Designing a minibinder against a TfoX/Sxy family protein

The binder covers a patch on a TfoX/Sxy family protein from Pleionea formed by two helical stretches, their adjoining loops and the C-terminal tail. Everything said here about structures and binding is computed, and none of it has been measured.

The target sequence is: MTKTSTMAPIESLRNLGPKSAQWLAAIDVYTYDDLQKLGPVTAYRLLQSAGYKVSLSLLYAMYGALEDLVWNQLPQTTKDDLIAALNDQPSPFA

The starting binder, of 85 residues, is: SEELLRRVERVVAGNPRKARAFERIVKADGEFLLMLLKVLYKRIEVEGLKREDAGKFNEDQGLVLEMTFEIAENDPELMREIARQ

The two are predicted to dock like this:
Amino acid sequence: MTKTSTMAPIESLRNLGPKSAQWLAAIDVYTYDDLQKLGPVTAYRLLQSAGYKVSLSLLYAMYGALEDLVWNQLPQTTKDDLIAALNDQPSPFA
Amino acid sequence: SEELLRRVERVVAGNPRKARAFERIVKADGEFLLMLLKVLYKRIEVEGLKREDAGKFNEDQGLVLEMTFEIAENDPELMREIARQ
């Protein structure tokens, strides 16, 4: 089993590419380690609050990037847990 | 940090809408506000986000963008300290 390097750039991670890397760089997320420490839910909320047009697909993509899973093949229980986590993190903007 | 948030509060105190948005957001998560100010400042510097783009955001997001410009204009050292976080 090959581990993803903690210093791997965002663009090289599964599910993510140049556009995702550009957006995540705006929130100082450049590597796997940065994304892991911030967490996909917090990253989603920052991007959304900063005016990026984020989607649930991006949330799933970021989670999958950390777990090396294809974003549209996540178990439904994982998707439900991510949505619950998103709803539990208060957005100051509603 | 609480010190940075007090300084932001002073910058926006003269505008009731910004002051109410500041209070609401800080009550929910003051550290999130600081992270967001940093991100918006980076978008201003790197992507060329303009003050008039506030109308393209929802009301609170637009107010935070306006706060970002006001901090950068009136207390640029505070903006640099926020960006260092």
């Amino acid at each position: 089993m090959t581990k993803t390097s903690t210093m791997a750039p965002i663009e090289s991670l599964r599910n993510l590419g140049p556009k995702s890397a550009q957006w995540l760089a705006a929130i100082d997320v450049y590597t796997y380690d940065d994304l892991q420490k911030l967490g996909p839910v917090t990253a989603y909320r920052l991007l959304q609050s900063a005016g990026y047009k984020v989607s649930l697909s991006l949330l799933y993509a970021m989670y999958g990037a950390l777990e090396d899973l294809v974003w549209n093949q996540l178990p439904q229980t994982t998707k439900d847990d991510l949505i619950a986590a998103l709803n539990d993190q208060p957005s100051p903007f509603a | 940090s609480e010190e940075l948030l007090r300084r932001v509060e002073r910058v926006v105190a003269g505008n009731p809408r910004k002051a109410r948005a500041f209070e609401r957001i800080v009550k929910a998560d003051g550290e999130f506000l600081l992270m967001l100010l940093k991100v918006l400042y980076k978008r201003i510097e790197v992507e060329g986000l303009k003050r008039e783009d506030a109308g393209k955001f929802n009301e609170d997001q637009g107010l935070v963008l306006e706060m970002t410009f006001e901090i950068a204009e009136n207390d640029p050292e505070l903006m640099r300290e926020i960006a260092r976080q």

The binder's third helix lies across the target's Ala26, Ile27, Leu46, Ser49 and Ala50, with Asp28, Tyr30 and Tyr52 nearby. Its second and fifth helices meet the tail at Pro92 and Phe93. Each trial modifies the template, meaning the best design so far. Substituted residues are always the binder's.

The first trial puts leucine in place of Phe32 and lysine in place of Leu40, both in the third helix. Phe32 rests against the target's Arg45, Leu46, Ser49 and Pro92, and Leu40 against its Ala50. The short version is that predicted binding is far worse. No reliable bound arrangement emerges, so the contacts cannot tell us how to divide the blame.

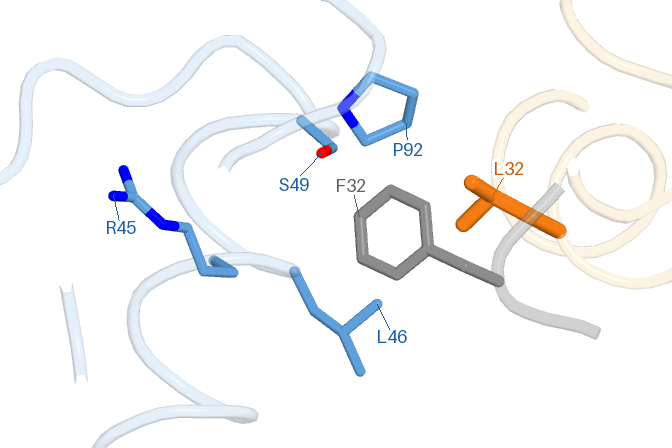
Leucine in place of Phe32 near the target's Arg45, Leu46, Ser49 and Pro92, with the old side chain gray, the new one orange and target residues blue. Only one of the repeated predictions is pictured each time, with dashes for its possible hydrogen bonds; the description keeps to bonds found in a majority of the models.

The next trial has phenylalanine in place of Leu33, which has no steady target contact, and alanine in place of Val64, which touches the target's Phe93 from the fifth helix. From what the model says, the pair likely enhances binding. Ala64 still meets Phe93, Phe33 grazes it, and the binder's Asn58 and Gln61 gain hydrogen bonds to its backbone. The ring may be better accommodated, though neither substitution can be credited alone. Both enter the template.

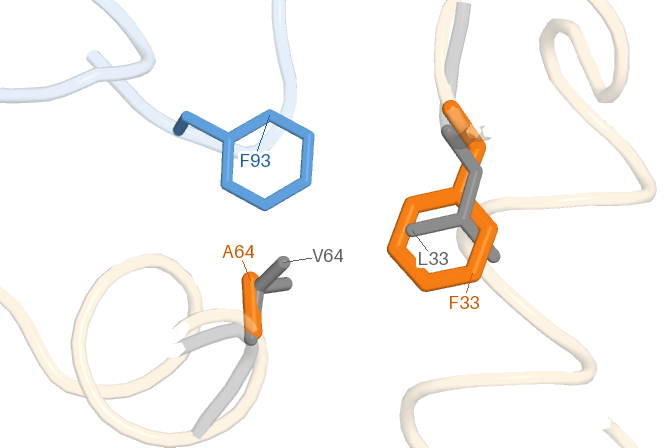
Alanine in place of Val64 and phenylalanine in place of Leu33, beside the target's Phe93.

Now come methionine in place of Val39 and leucine in place of Gln61. Val39, in the third helix, sits against the target's Ile27 and Ala50. Gln61, in the fifth, hydrogen-bonds to the backbone of the target's Gln48, Ser49 and Phe93. Together they are expected to lower affinity sharply. Met39 keeps valine's partners, but Leu61 cannot make those bonds, and the binder's Leu36 leaves Ser49 and Ala50. Either substitution could be responsible.

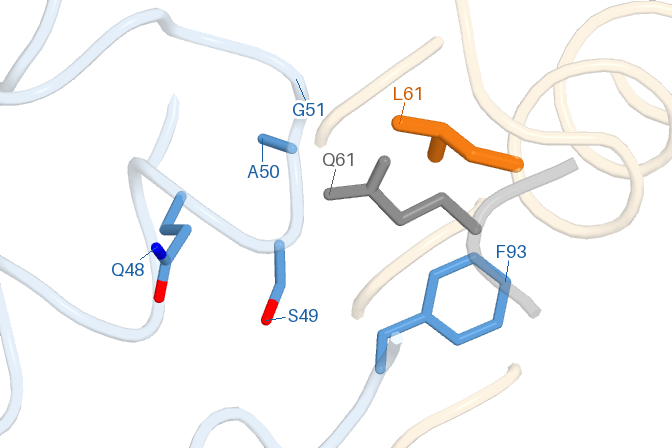
Leucine in place of Gln61, with the target's Gln48, Ser49, Ala50, Gly51 and Phe93.

Leucine in place of Glu66 alters a fifth-helix residue with no lasting target contact. In short, predicted binding hardly changes, and the template stands. Leu66 also stays clear of the target. The hydrogen bonds from Asn58 and Gln61 to the target's Phe93 disappear, which suggests they count for little.

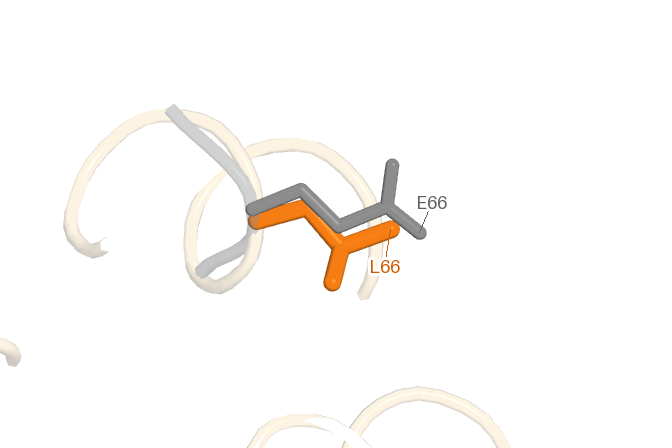
Leucine in place of Glu66, with no target residue close enough to draw.

Leucine in place of Ala64 enlarges a side chain that touches the target's Phe93. According to the model, this likely diminishes binding. Leu64 still meets the ring, while the backbone hydrogen bonds to Phe93 go and the binder's Asp60 gains one to the target's Ala94. I would infer that the extra bulk nudges the tail into a poorer position.

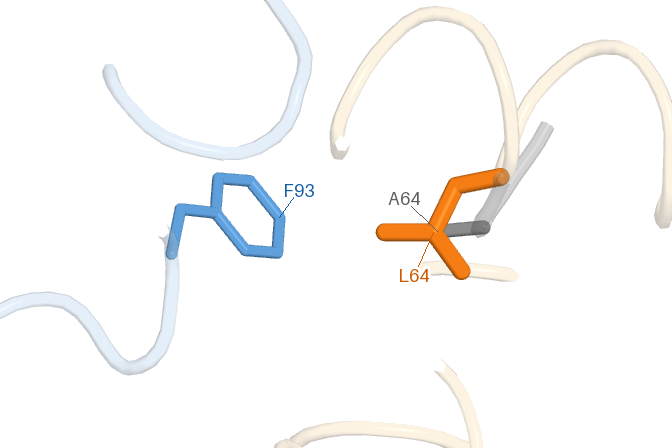
Leucine in place of Ala64, beside the target's Phe93.

Alanine in place of Gly62 adds a methyl group in the fifth helix, where the glycine has no steady target contact. This is expected to raise affinity, and it joins the template. Ala62 makes no steady contact either, and Asn58 and Gln61 actually let go of the target's Phe93, so the contacts do not explain the gain. Alanine favors helices more than glycine does and may steady this one.

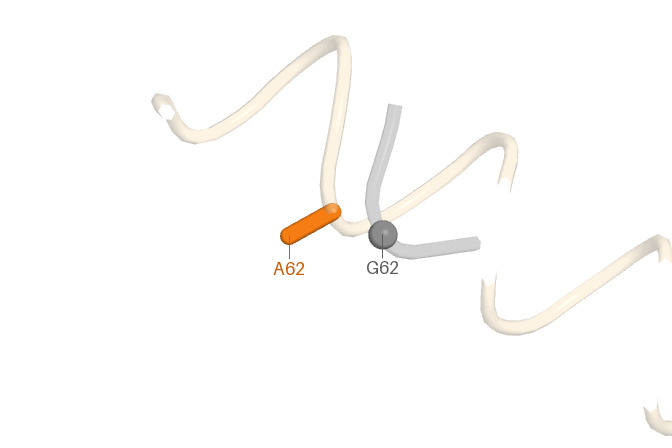
Alanine in place of Gly62, with no target residue within drawing range.

Phenylalanine in place of Leu40 changes a residue lying against the target's Ala50. The upshot is weaker predicted binding. Phe40 reaches only the same alanine, and although Asn58 and Gln61 gain backbone hydrogen bonds, these evidently do not compensate. The ring may simply fit less well than leucine.

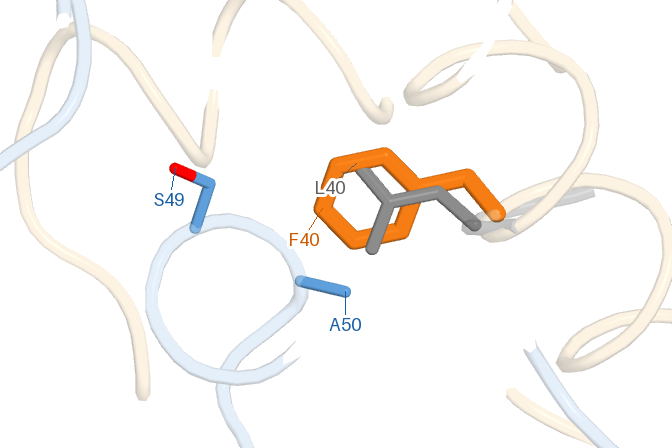
Phenylalanine in place of Leu40, near the target's Ser49 and Ala50.

Glutamine in place of Phe32 removes the ring spanning the target's Arg45, Leu46, Ser49 and Pro92. The model indicates a large loss of binding. The pose shifts, with Gln32 touching Pro92 and Phe93 and the binder's Ala64 coming away from Phe93. A flexible polar side chain probably cannot supply the broad nonpolar face that the target's helix rests on.

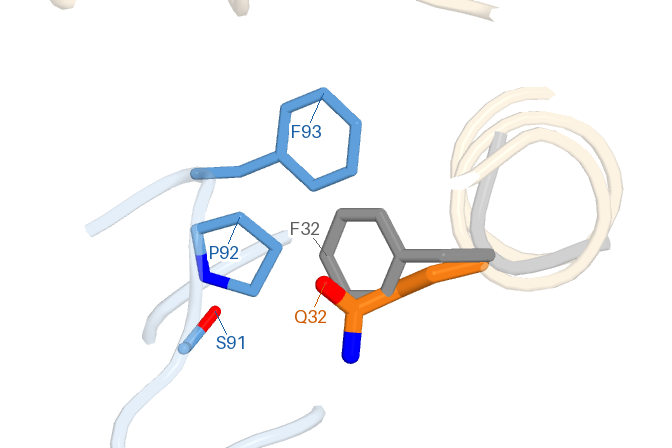
Glutamine in place of Phe32, with the old binder laid onto the new pose, near the target's Ser91, Pro92 and Phe93.

The next trial puts leucine in place of Lys42, in the third helix. This lysine forms a salt bridge with the target's Asp28, hydrogen-bonds to its Tyr30 and the backbone of its Ala25, and leans on its Ala26. Affinity is expected to fall steeply. Leu42 only brushes Ala26. With no charged amino group it loses the entire polar network, which is the likely cause.

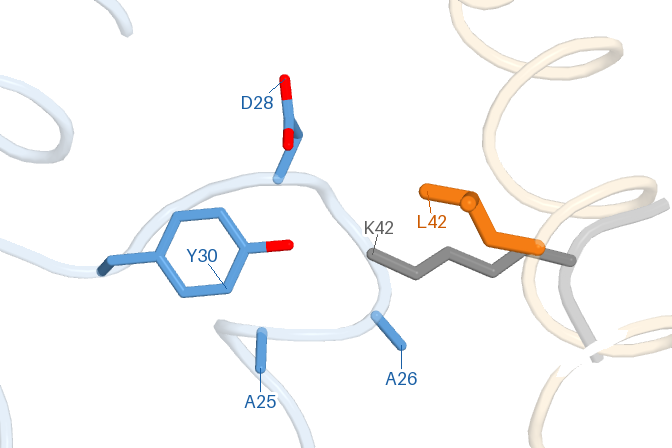
Leucine in place of Lys42, with the target's Ala25, Ala26, Asp28 and Tyr30.

Leucine in place of Gln61 is now tried alone, on a template where the glutamine hydrogen-bonds to the backbone of the target's Gln48. Put briefly, predicted binding is much worse. Leu61 settles against the target's Ser49 and Ala50, and the binder's Leu40 loses Ala50. Nonpolar contact seems a poor exchange for a bond to the backbone. This could account for the earlier paired result, though it does not clear Met39.

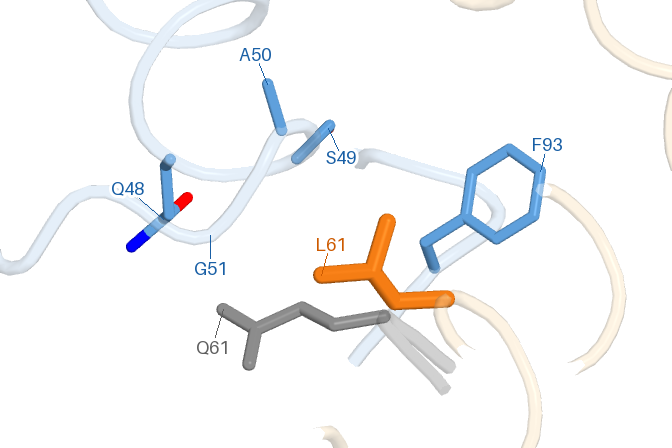
Leucine in place of Gln61, near the target's Gln48, Ser49, Ala50, Gly51 and Phe93.

Leucine in place of Ala28 enlarges a second-helix residue touching the target's Pro92. By the model's account, this likely has no effect on binding, and the template stays. Leu28 meets the same proline and nothing new, so there appears to be room here but little to gain.

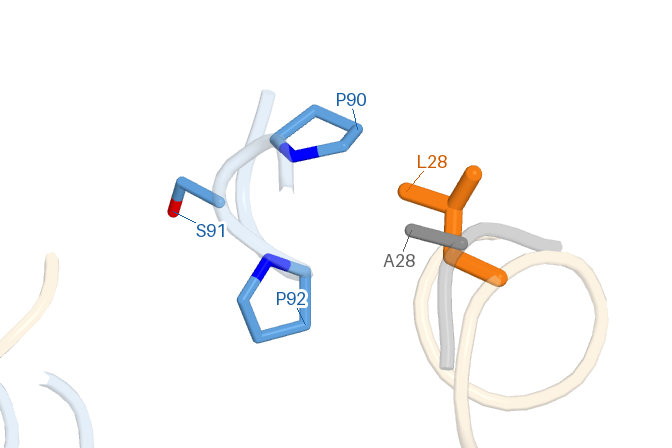
Leucine in place of Ala28, beside the target's Pro90, Ser91 and Pro92.

Phenylalanine in place of Val39 puts a ring where valine meets the target's Ile27 and Ala50. This is expected to lower affinity greatly. Phe39 keeps Ile27 and reaches the target's Asp28 and Leu46, but loses Ala50. It is probably too large for the space valine fills.

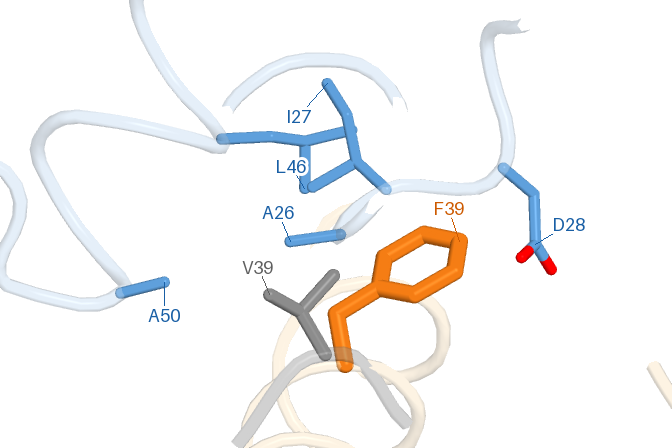
Phenylalanine in place of Val39, among the target's Ala26, Ile27, Asp28, Leu46 and Ala50.

Alanine in place of Glu47 trims a third-helix side chain that hydrogen-bonds to the target's Tyr52. The short answer is poorer predicted binding. Ala47 has no steady contact, and the binder's Val39 slips off the target's Ala50. The bond to the tyrosine plausibly helps hold this end of the helix down.

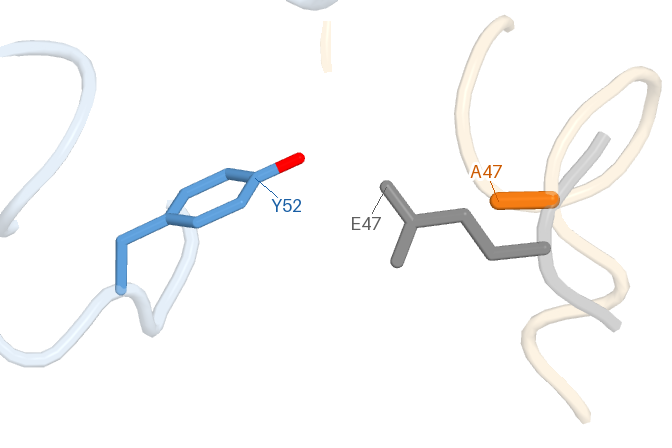
Alanine in place of Glu47, near the target's Tyr52.

Methionine in place of Phe32 offers a nonpolar chain where the ring covers the target's Arg45, Leu46, Ser49 and Pro92. From what the model says, binding likely suffers badly. Of those partners, Met32 keeps only Leu46. Taken with the glutamine result, this suggests that the ring's flat, broad shape matters as well as its hydrophobicity.

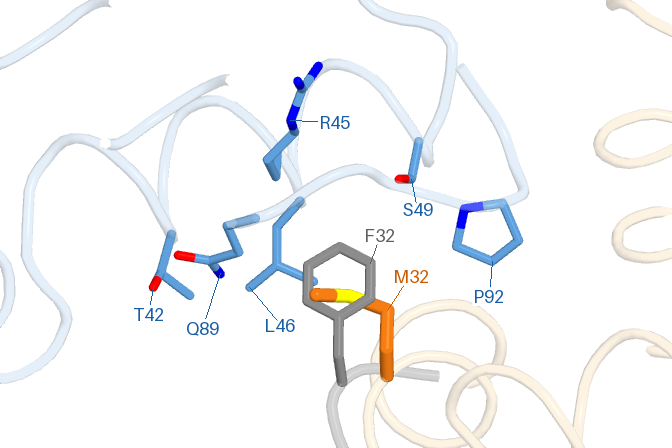
Methionine in place of Phe32, with the target's Thr42, Arg45, Leu46, Ser49, Gln89 and Pro92.

Leucine in place of Val39 adds a single carbon against the target's Ile27 and Ala50. A large drop in affinity is expected. Leu39 touches more of the target, adding Ala26, Leu46 and Tyr52, but the binder's Lys42 loses its hydrogen bonds to the target's Ala25 and Tyr30. As with phenylalanine, the likely trouble is crowding, here at the expense of a neighbor.

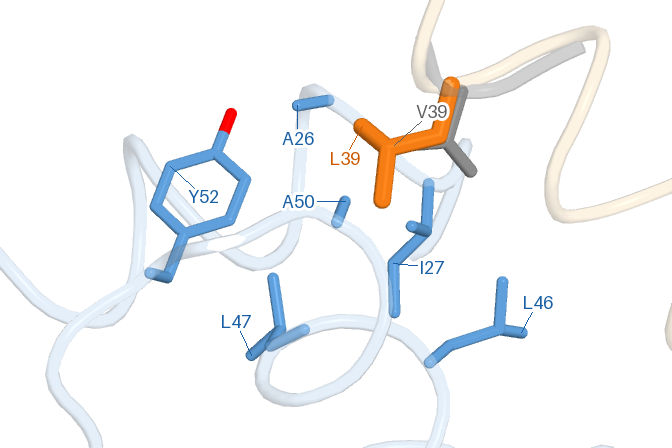
Leucine in place of Val39, among the target's Ala26, Ile27, Leu46, Ala50 and Tyr52.

Glutamate in place of Lys38 reverses a third-helix charge that forms a salt bridge with the target's Asp28. In a word, predicted binding plummets. Glu38 lies close to the aspartate, so an attraction presumably becomes a repulsion.

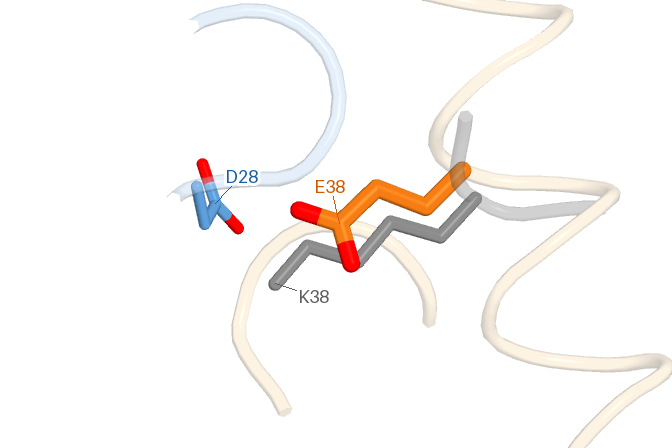
Glutamate in place of Lys38, beside the target's Asp28.

Alanine in place of Ile25 shortens a second-helix residue touching the target's Pro92 and Phe93. The model suggests that this enhances binding, and it is kept. The new alanine touches only Phe93, while the binder's Gln61 regains contact with that residue and its backbone. The smaller side chain may let the tail settle more comfortably.

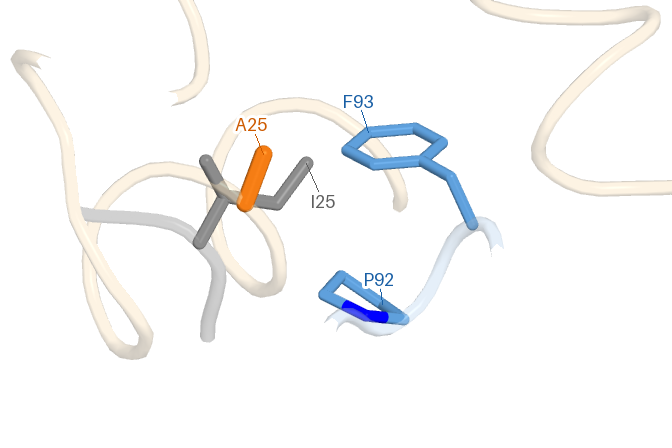
Alanine in place of Ile25, near the target's Pro92 and Phe93.

The best design overall therefore has alanine in place of Ile25, Gly62 and Val64, and phenylalanine in place of Leu33. Its interface is modelled with confidence, and its predicted binding is far better than that of the starting binder.

Its sequence is: SEELLRRVERVVAGNPRKARAFERAVKADGEFFLMLLKVLYKRIEVEGLKREDAGKFNEDQALALEMTFEIAENDPELMREIARQ

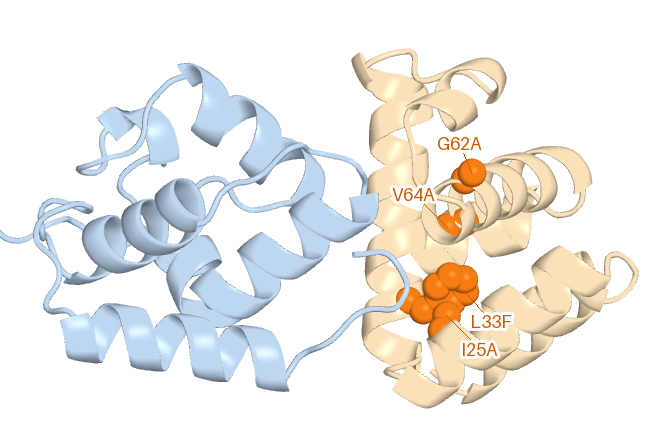
The whole final complex, with the target pale blue, the binder pale orange and the side chains that differ from the start as orange spheres.

For this target, the predictions favor a binder with phenylalanine at position 32 against the target's Arg45, Leu46 and Ser49, a compact valine at 39 against Ile27 and Ala50, and leucine at 40 beside Ala50. Around that nonpolar center they favor lysines at 38 and 42 facing the target's Asp28, glutamate at 47 for its Tyr52, and glutamine at 61 for the backbone of its Gln48. Alanine is preferred at binder positions 25 and 64, around the target's Phe93, and at 62 within the helix. Phenylalanine at 33 is retained, though untested alone, and positions 28 and 66 tolerate leucine.

The predictions argue against losing the ring at 32, adding bulk at 39, 40 or 64, placing a negative charge beside the target's Asp28, or trading the polar side chains at 42, 47 and 61 for nonpolar ones. On this surface, a close fit appears to matter more than extra contact.